# Designing a minibinder against a bacterial DUF3558 protein

The target is a bacterial DUF3558 domain-containing protein. Its site combines a partly nonpolar strand surface, a helix bearing charged side chains, and loops with prolines and aromatic rings.

Target sequence: MNRSVKVAGVLLLALSAGACGRTDVRPIEQPTFTTPTTPATAKYVAVPTCEQIEQKVPGLPKLRSGNENPSPFVDMYTGCEFQKIPDYPRIGLAISVWRDEPGKDKARERFDDSTDPADDGPADVGVGERAKWQNAKDNDSCSLIILDANAVLMLDHKPSDKLNPKSEECRGRLKELARTFYAVVQPS

Starting binder, 67 residues: NKGLSFGERMMMFFNMLELKYLKRMVTKARKNYIEAIENGESEEIVERDRLWLEYYERQLEAIKKIL

Modelled complex:
């Protein structure tokens, strides 16, 4: 190979690189660190308190505790535990809401990311867009997660200390609670 | 039973999911930024990718503080 070919190739590449640096600039979307506004299309813009849930959902044991504090990553939250200690049943009811413009995508991503290969999979509850059974972190309870628009509902039921969590006593009751809880959290 | 309530456990569960998500997004944003530099993309594109990397890194640090 001769030197003339190598020199011509290098020079052409250098000129081409220089010319490419002058492309027109279009507006580029950049991230923000400000609190976004709530779009008019957000289905959920409020969550009930645990006391309101206790009043409106029949057959719950005594409200034992509630966490109603949002986080930087969950805009609105209510999570409630119902149990008259040391008795069963123990029932947990929670709702998480993302009320900003991407809130539906946020809810869906968390619902999808909650999938564990060991879980029993889709649940037929009849409310919300999608529902699935989850293995509870504790043994001997049944757990249900429901996606609906910009919200995720989470439910847990332990009817006794020795129950099979796949039984109708566990799961059948939890599906009934899910339908009632879903109705309670619907926007006016 | 001085453990966490159901409500606290479910909030922690969502925070763990957010941590997992933000780790993926930081990895993706870093890759995009490095590739933009290596491919000789415009200054505007490189700066956009740098800002996205910084954004996800800040969010990741925020979630770590509450876990």
């Amino acid at each position: 190979m001769n030197r003339s070919v190598k020199v011509a190739g290098v020079l052409l590449l250098a000129l081409s690189a220089g010319a490419c640096g002058r492309t027109d600039v279009r507006p580029i979307e950049q991230p923000t660190f400000t609190t976004p506004t709530t779009p008019a299309t957000a289905k959920y813009v409020a969550v009930p308190t645990c006391e309101q849930i206790e009043q409106k959902v029949p057959g719950l044991p005594k409200l034992r505790s509630g966490n109603e504090n949002p986080s930087p990553f969950v805009d609105m939250y209510t999570g409630c535990e119902f149990q008259k200690i040391p008795d069963y049943p123990r029932i947990g009811l929670a709702i998480s809401v993302w009320r900003d413009e991407p809130g539906k995508d946020k809810a869906r991503e968390r619902f999808d990311d909650s999938t564990d290969p060991a879980d029993d999979g889709p649940a037929d509850v009849g409310v919300g867009e999608r529902a699935k059974w989850q293995n509870a972190k504790d043994n001997d309870s049944c757990s249900l997660i429901i996606l609906d628009a910009n919200a995720v509902l989470m439910l847990d039921h332990k009817p006794s200390d020795k129950l099979n969590p796949k039984s109708e006593e566990c799961r059948g009751r939890l599906k009934e609670l899910a339908r009632t809880f879903y109705a309670v959290v619907q926007p006016s | 039973n001085k453990g966490l309530s159901f409500g606290e456990r479910m909030m922690m569960f969502f925070n763990m999911l957010e941590l997992k998500y933000l780790k993926r997004m930081v990895t993706k944003a870093r890759k995009n930024y490095i590739e933009a530099i290596e491919n000789g993309e415009s200054e505007e594109i490189v700066e956009r990718d740098r800002l996205w990397l910084e954004y996800y890194e800040r969010q990741l640090e925020a979630i770590k503080k509450i876990l």

The binder's first helix lays F6, M10 and F14 on the strands and pairs E18 and R24 with target R110 and D113. Its second helix meets the loops. All structures and effects on binding here come from computation, not experiment. Each candidate changes the working design, meaning the best binder so far.

## Candidate 1

How would you describe the impact of K20E and I66K on binding? Strongly negative, by prediction, so neither is kept.

Binder K20 grazes target D113, and binder I66 rests on target F73. The candidate has no reliable pose, but glutamate may repel the aspartate, and lysine may suit the ring poorly.

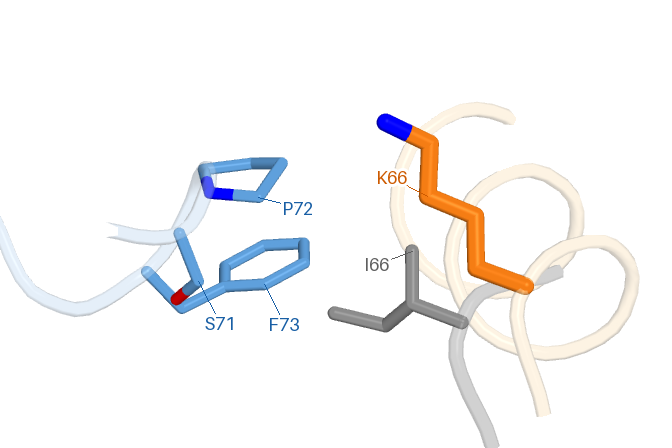
I66K overlaid on the earlier pose near target P72 and F73, with the old side chain gray, the new orange and target residues blue. Each close-up shows one of several predicted models, with close polar atoms joined by dashes; the text follows the consensus of the predictions, so the two can differ.

## Candidate 2

What's the binding verdict on F6Y and E18L? Unfavorable: much weaker predicted binding, and both are dropped.

Binder F6 fits against target G92, L93 and A94, where an added hydroxyl may be hard to accommodate. Leucine cannot preserve binder E18's salt bridge to target R110. Without a dependable pose, both explanations remain tentative.

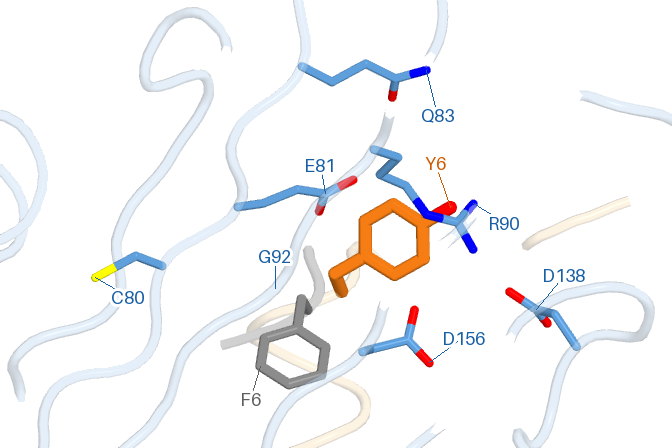
F6Y overlaid on the earlier pose near target E81, G92 and D156.

## Candidate 3

Are S5D and S42M tolerated without loss of affinity? Yes, predicted affinity is about unchanged, and the working design stands.

Both sit in binder loops. The pose shifts, and D5 hydrogen-bonds to target S65, which the serine only brushes, without evident benefit. Binder position 42 makes no lasting contact either way.

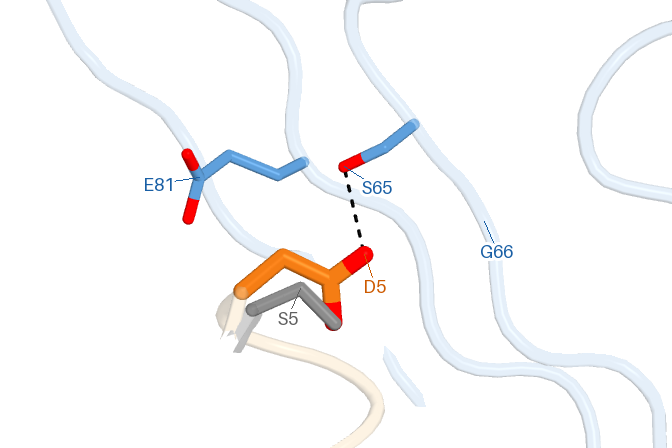
S5D beside target S65, G66 and E81.

## Candidate 4

Are M10Y, E18Y, R48N and W52N an upgrade over the working design? No, they are a predicted downgrade and are discarded.

Binder M10 covers target A94 and M154, binder E18 pairs with target R110, and binder R48 and W52 lean on the target's I28–P31 loop. Lost charge pairing and loop coverage could both matter, though the new pose is uncertain.

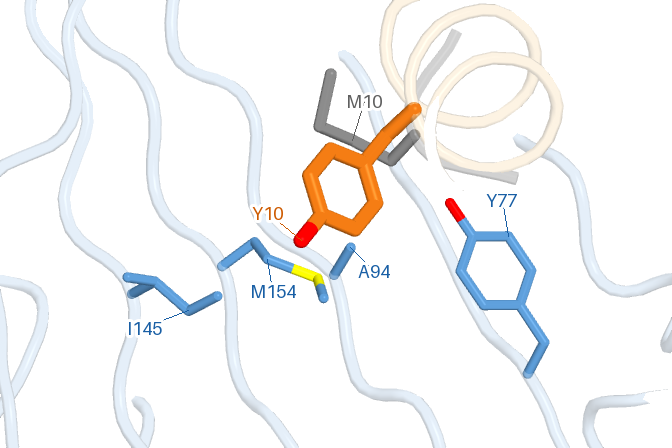
M10Y near target Y77, A94 and M154.

## Candidate 5

How do G7R, R24K, E44W and Y55H affect binding? Negatively, the prediction says, so none stays.

The candidate cannot be placed reliably. Arginine might crowd the spot where binder G7's backbone hydrogen-bonds to target Y77, and histidine might cover target P31 and F33 less well. The other changes alter contacts with target D113 and I28.

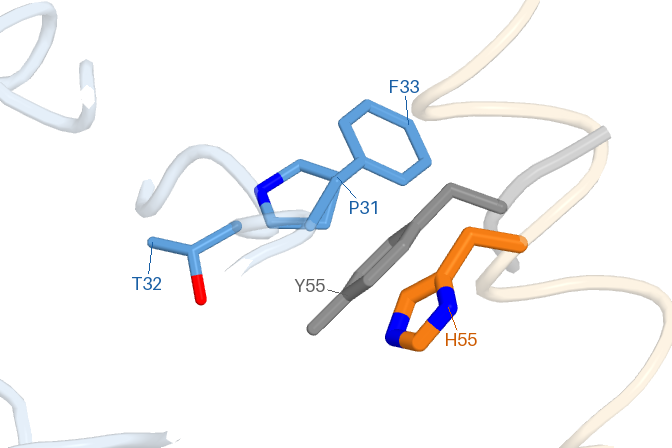
Y55H beside target P31, T32 and F33.

## Candidate 6

What's the verdict on F6W and F13K? Unfavorable: binding is expected to weaken, and the pair is set aside.

Tryptophan enlarges the ring lying on the strands, while lysine puts a charge where binder F13 meets target S114 and M154. No trustworthy pose emerges to show which matters.

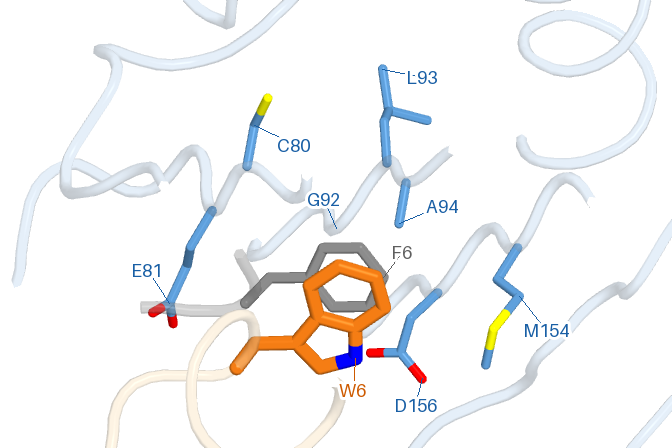
F6W near target E81, G92 and A94.

## Candidate 7

Are L51F and Y55V tolerated without loss of affinity? No, predicted affinity falls, and neither is adopted.

On the second helix, L51 touches target Q30 and P31, and Y55 touches target P31 and F33. Redistributing their bulk may spoil that fit, although the new arrangement is unresolved.

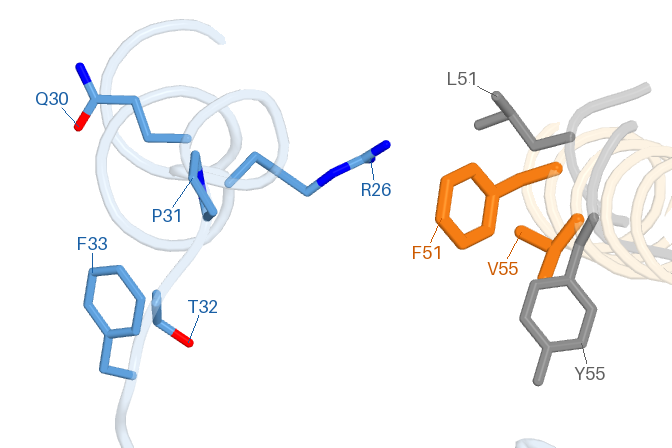
L51F and Y55V beside target Q30, P31 and F33.

## Candidate 8

Are Q59S and I66L an upgrade for binding? Yes, a predicted upgrade, and both enter the working design.

In the second helix, position 59 still skims target F73, while position 66 loses its contact with that ring. The binder repositions: F14 leaves target W98 for S71, E18 hydrogen-bonds to target S71, and Y21 meets target R110. The benefit may therefore arise indirectly, through the first helix.

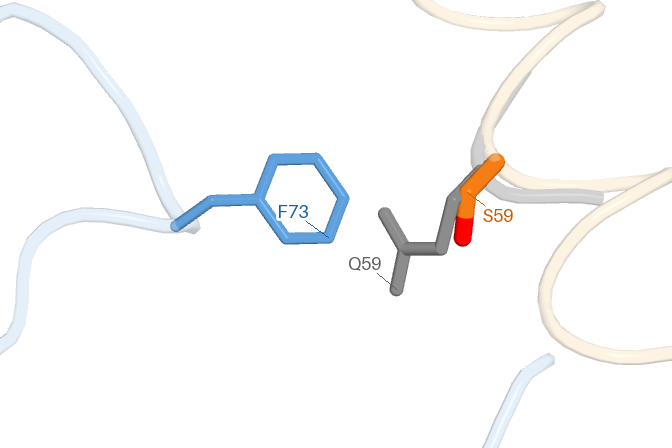
Q59S near target F73, with the old binder overlaid on the new pose.

## Candidate 9

What impact do R9Q and R58G have on binding? A strongly negative one is predicted, so both arginines stay.

Binder R9 forms a salt bridge with target D156, despite the target's nearby R90. Binder R58 hydrogen-bonds to the backbone of target R26 and touches target I28. No pose is convincing, but glutamine removes the bridging charge, and glycine may loosen the second helix.

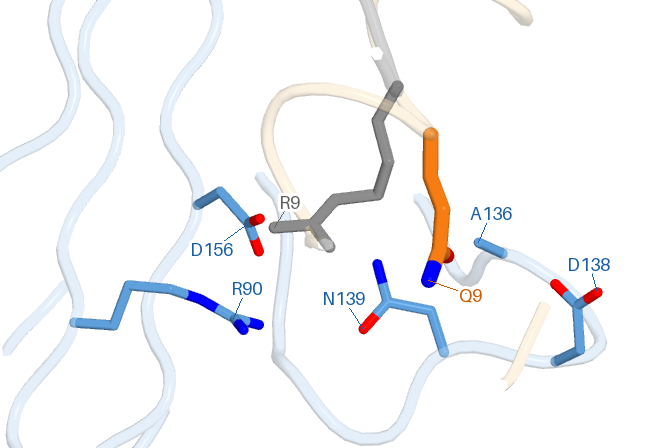
R9Q overlaid on the earlier pose near target R90 and D156.

## Candidate 10

What's the binding verdict on F6H and Y21F? Unfavorable: computed binding is far weaker, and neither is kept.

Smaller, more polar histidine may fill binder F6's place on the strands poorly. Binder Y21, lying against target R110, loses its hydroxyl. The new contacts are too uncertain to separate these effects.

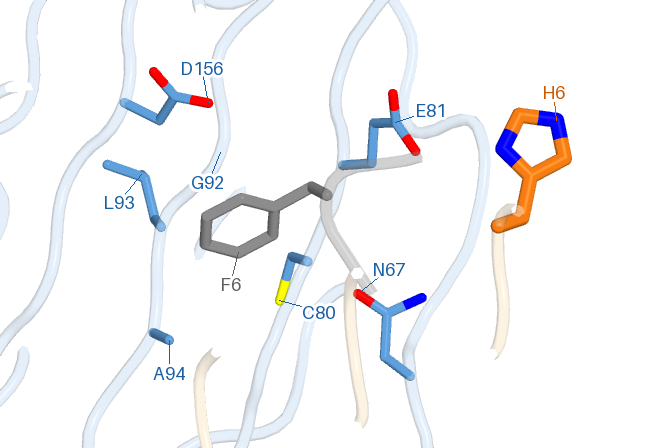
F6H overlaid on the earlier pose near target G92, L93 and A94.

## Candidate 11

Can the binder take F6W and A62L without losing affinity? No, modelled affinity drops, and the working design stands.

In a shifted pose, binder W6 hydrogen-bonds to the backbone of target C80 but gives up phenylalanine's backbone bond to target E81 and its packing against target L93 and A94. That trade may be costly. Binder position 62 has no steady contact before or after.

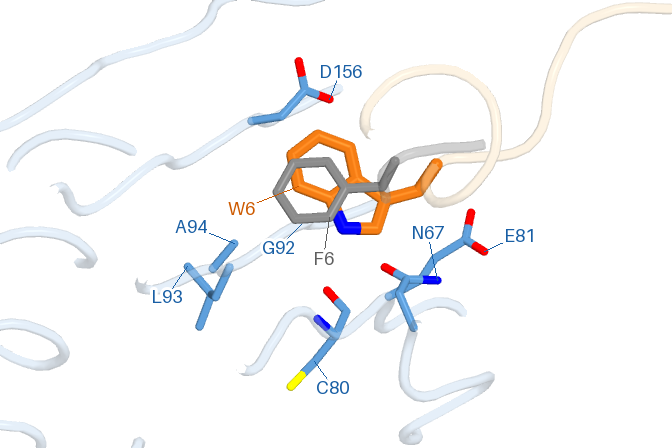
F6W near target C80, E81 and G92.

## Candidate 12

Are F6W, M11R, M12A and M25E an upgrade? Yes, binding is predicted to improve, and all four first-helix changes carry forward.

Binder W6 again bonds to the backbone of target C80. R11 touches target P70 more lightly than methionine does, position 12 stays out of contact, and E25 brings a like charge near target E109. Binder Y21 gains packing against target F73, but the contacts do not clearly explain the gain.

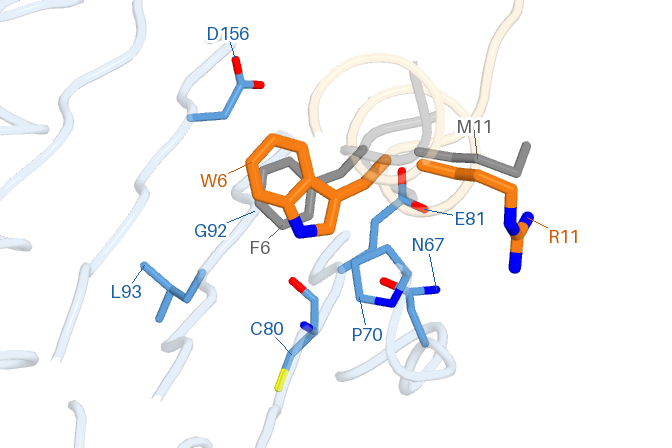
F6W and M11R near target P70, C80 and E81.

## Candidate 13

How would you describe the impact of F14V and I45L? Negative for predicted binding, so both are dropped.

Binder F14 spans target P70, S71, V74 and M154, whereas valine reaches only P70. The pose shifts, and polar bonds from binder W6, R9 and E18 disappear. Since binder position 45 makes no stable contact, the missing ring is the likelier cause.

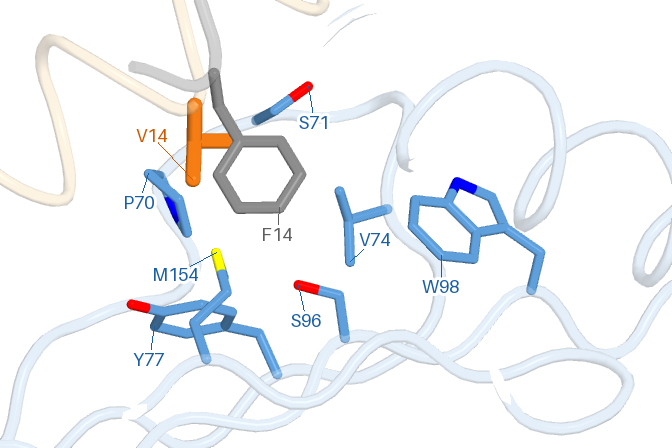
F14V near target P70, V74 and M154.

## Candidate 14

What's the verdict on F13I and A62L? Favorable: stronger predicted binding, and both join the working design.

Binder I13 keeps contact with target M154 but releases S114, and L62 settles against target I28, which alanine only grazes. Binder W6 gains packing with target A94 and M154 and a hydrogen bond to the target's L93 backbone. Better seating of tryptophan may outweigh binder R58's lost bond to target R26.

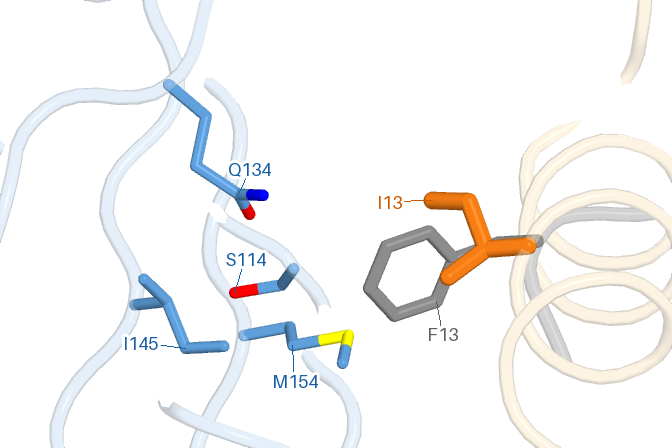
F13I near target S114 and M154.

## Candidate 15

Are R11M and S59E tolerated without loss of affinity? No, predicted affinity falls sharply, and neither is retained.

Binder R11 only brushes target P70, as S59 does target I28 and F73. Glutamate may be unwelcome beside those last two nonpolar residues, but such light contacts and an unresolved new pose leave the large loss unexplained.

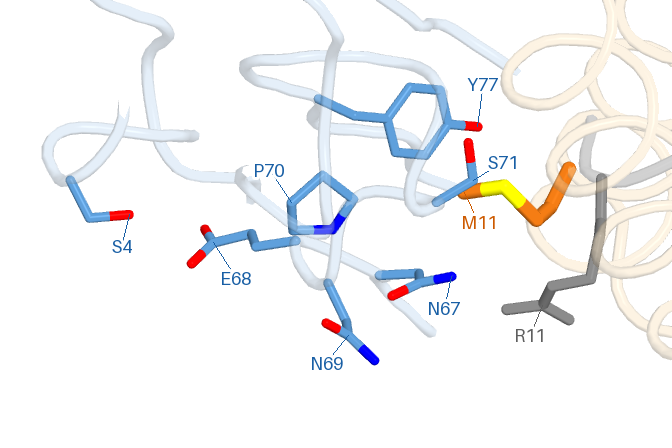
R11M near target E68, P70 and Y77.

## Candidate 16

Are F14Q and Y21R an upgrade over the working design? No, they are a large predicted downgrade and are discarded.

Binder Q14 keeps target P70 and hydrogen-bonds to target R110, but loses the ring's other contacts. Binder R21 gives up tyrosine's packing against target F73 and R110. The pose shifts, and binder W6 loses its bond to target L93, suggesting that the two rings help seat the whole first helix.

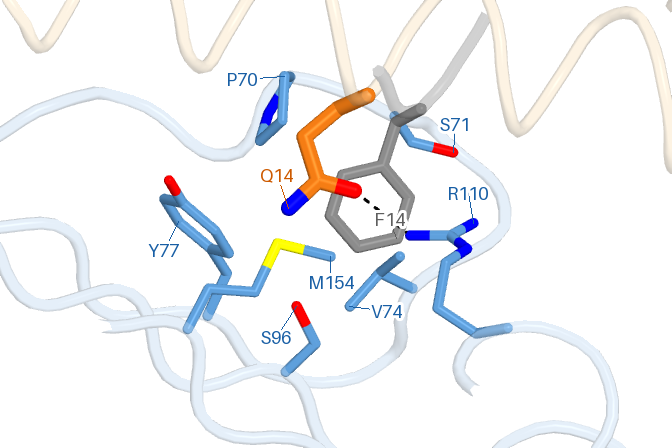
F14Q near target P70, R110 and M154.

## What the target wants

Candidate 14 is the best design, with far better predicted binding than the start. It carries F6W, M11R, M12A, F13I, M25E, Q59S, A62L and I66L.

Final sequence: NKGLSWGERMRAIFNMLELKYLKREVTKARKNYIEAIENGESEEIVERDRLWLEYYERSLELIKKLL

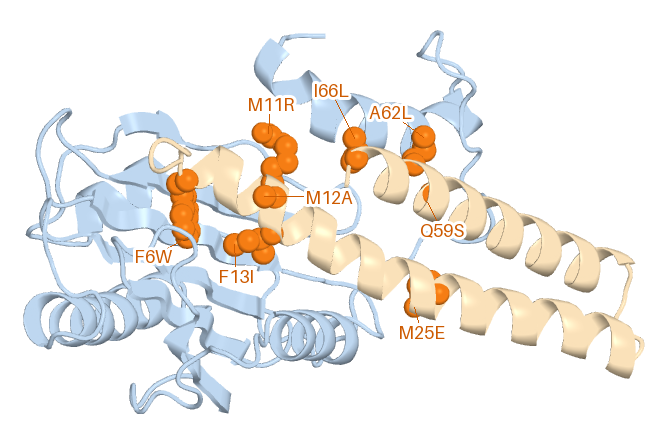
The final complex, with the target pale blue, the binder pale orange and side chains that differ from the start as orange spheres.

The predictions favor a nonpolar face on the binder's first helix: a large aromatic at position 6 over target G92–A94, M10 and I13 against target M154, and rings at 14 and 21 along the target's P70–V74 loop. Tryptophan at 6 depends on context, appearing in both losing and winning combinations.

Around that face, they favor complementary charges: binder R9 with target D156, binder E18 with target R110, and binder R24 with target E109 and D113. On the second helix, nonpolar and aromatic L51, W52, Y55 and L62 cover the target's I28–F33 loop.

They disfavor combinations that put histidine or tyrosine at binder position 6, remove the ring at 14, neutralize 9 or 18, or place glutamate at 20 or 59. Because every candidate combines changes, each single-position lesson remains an inference.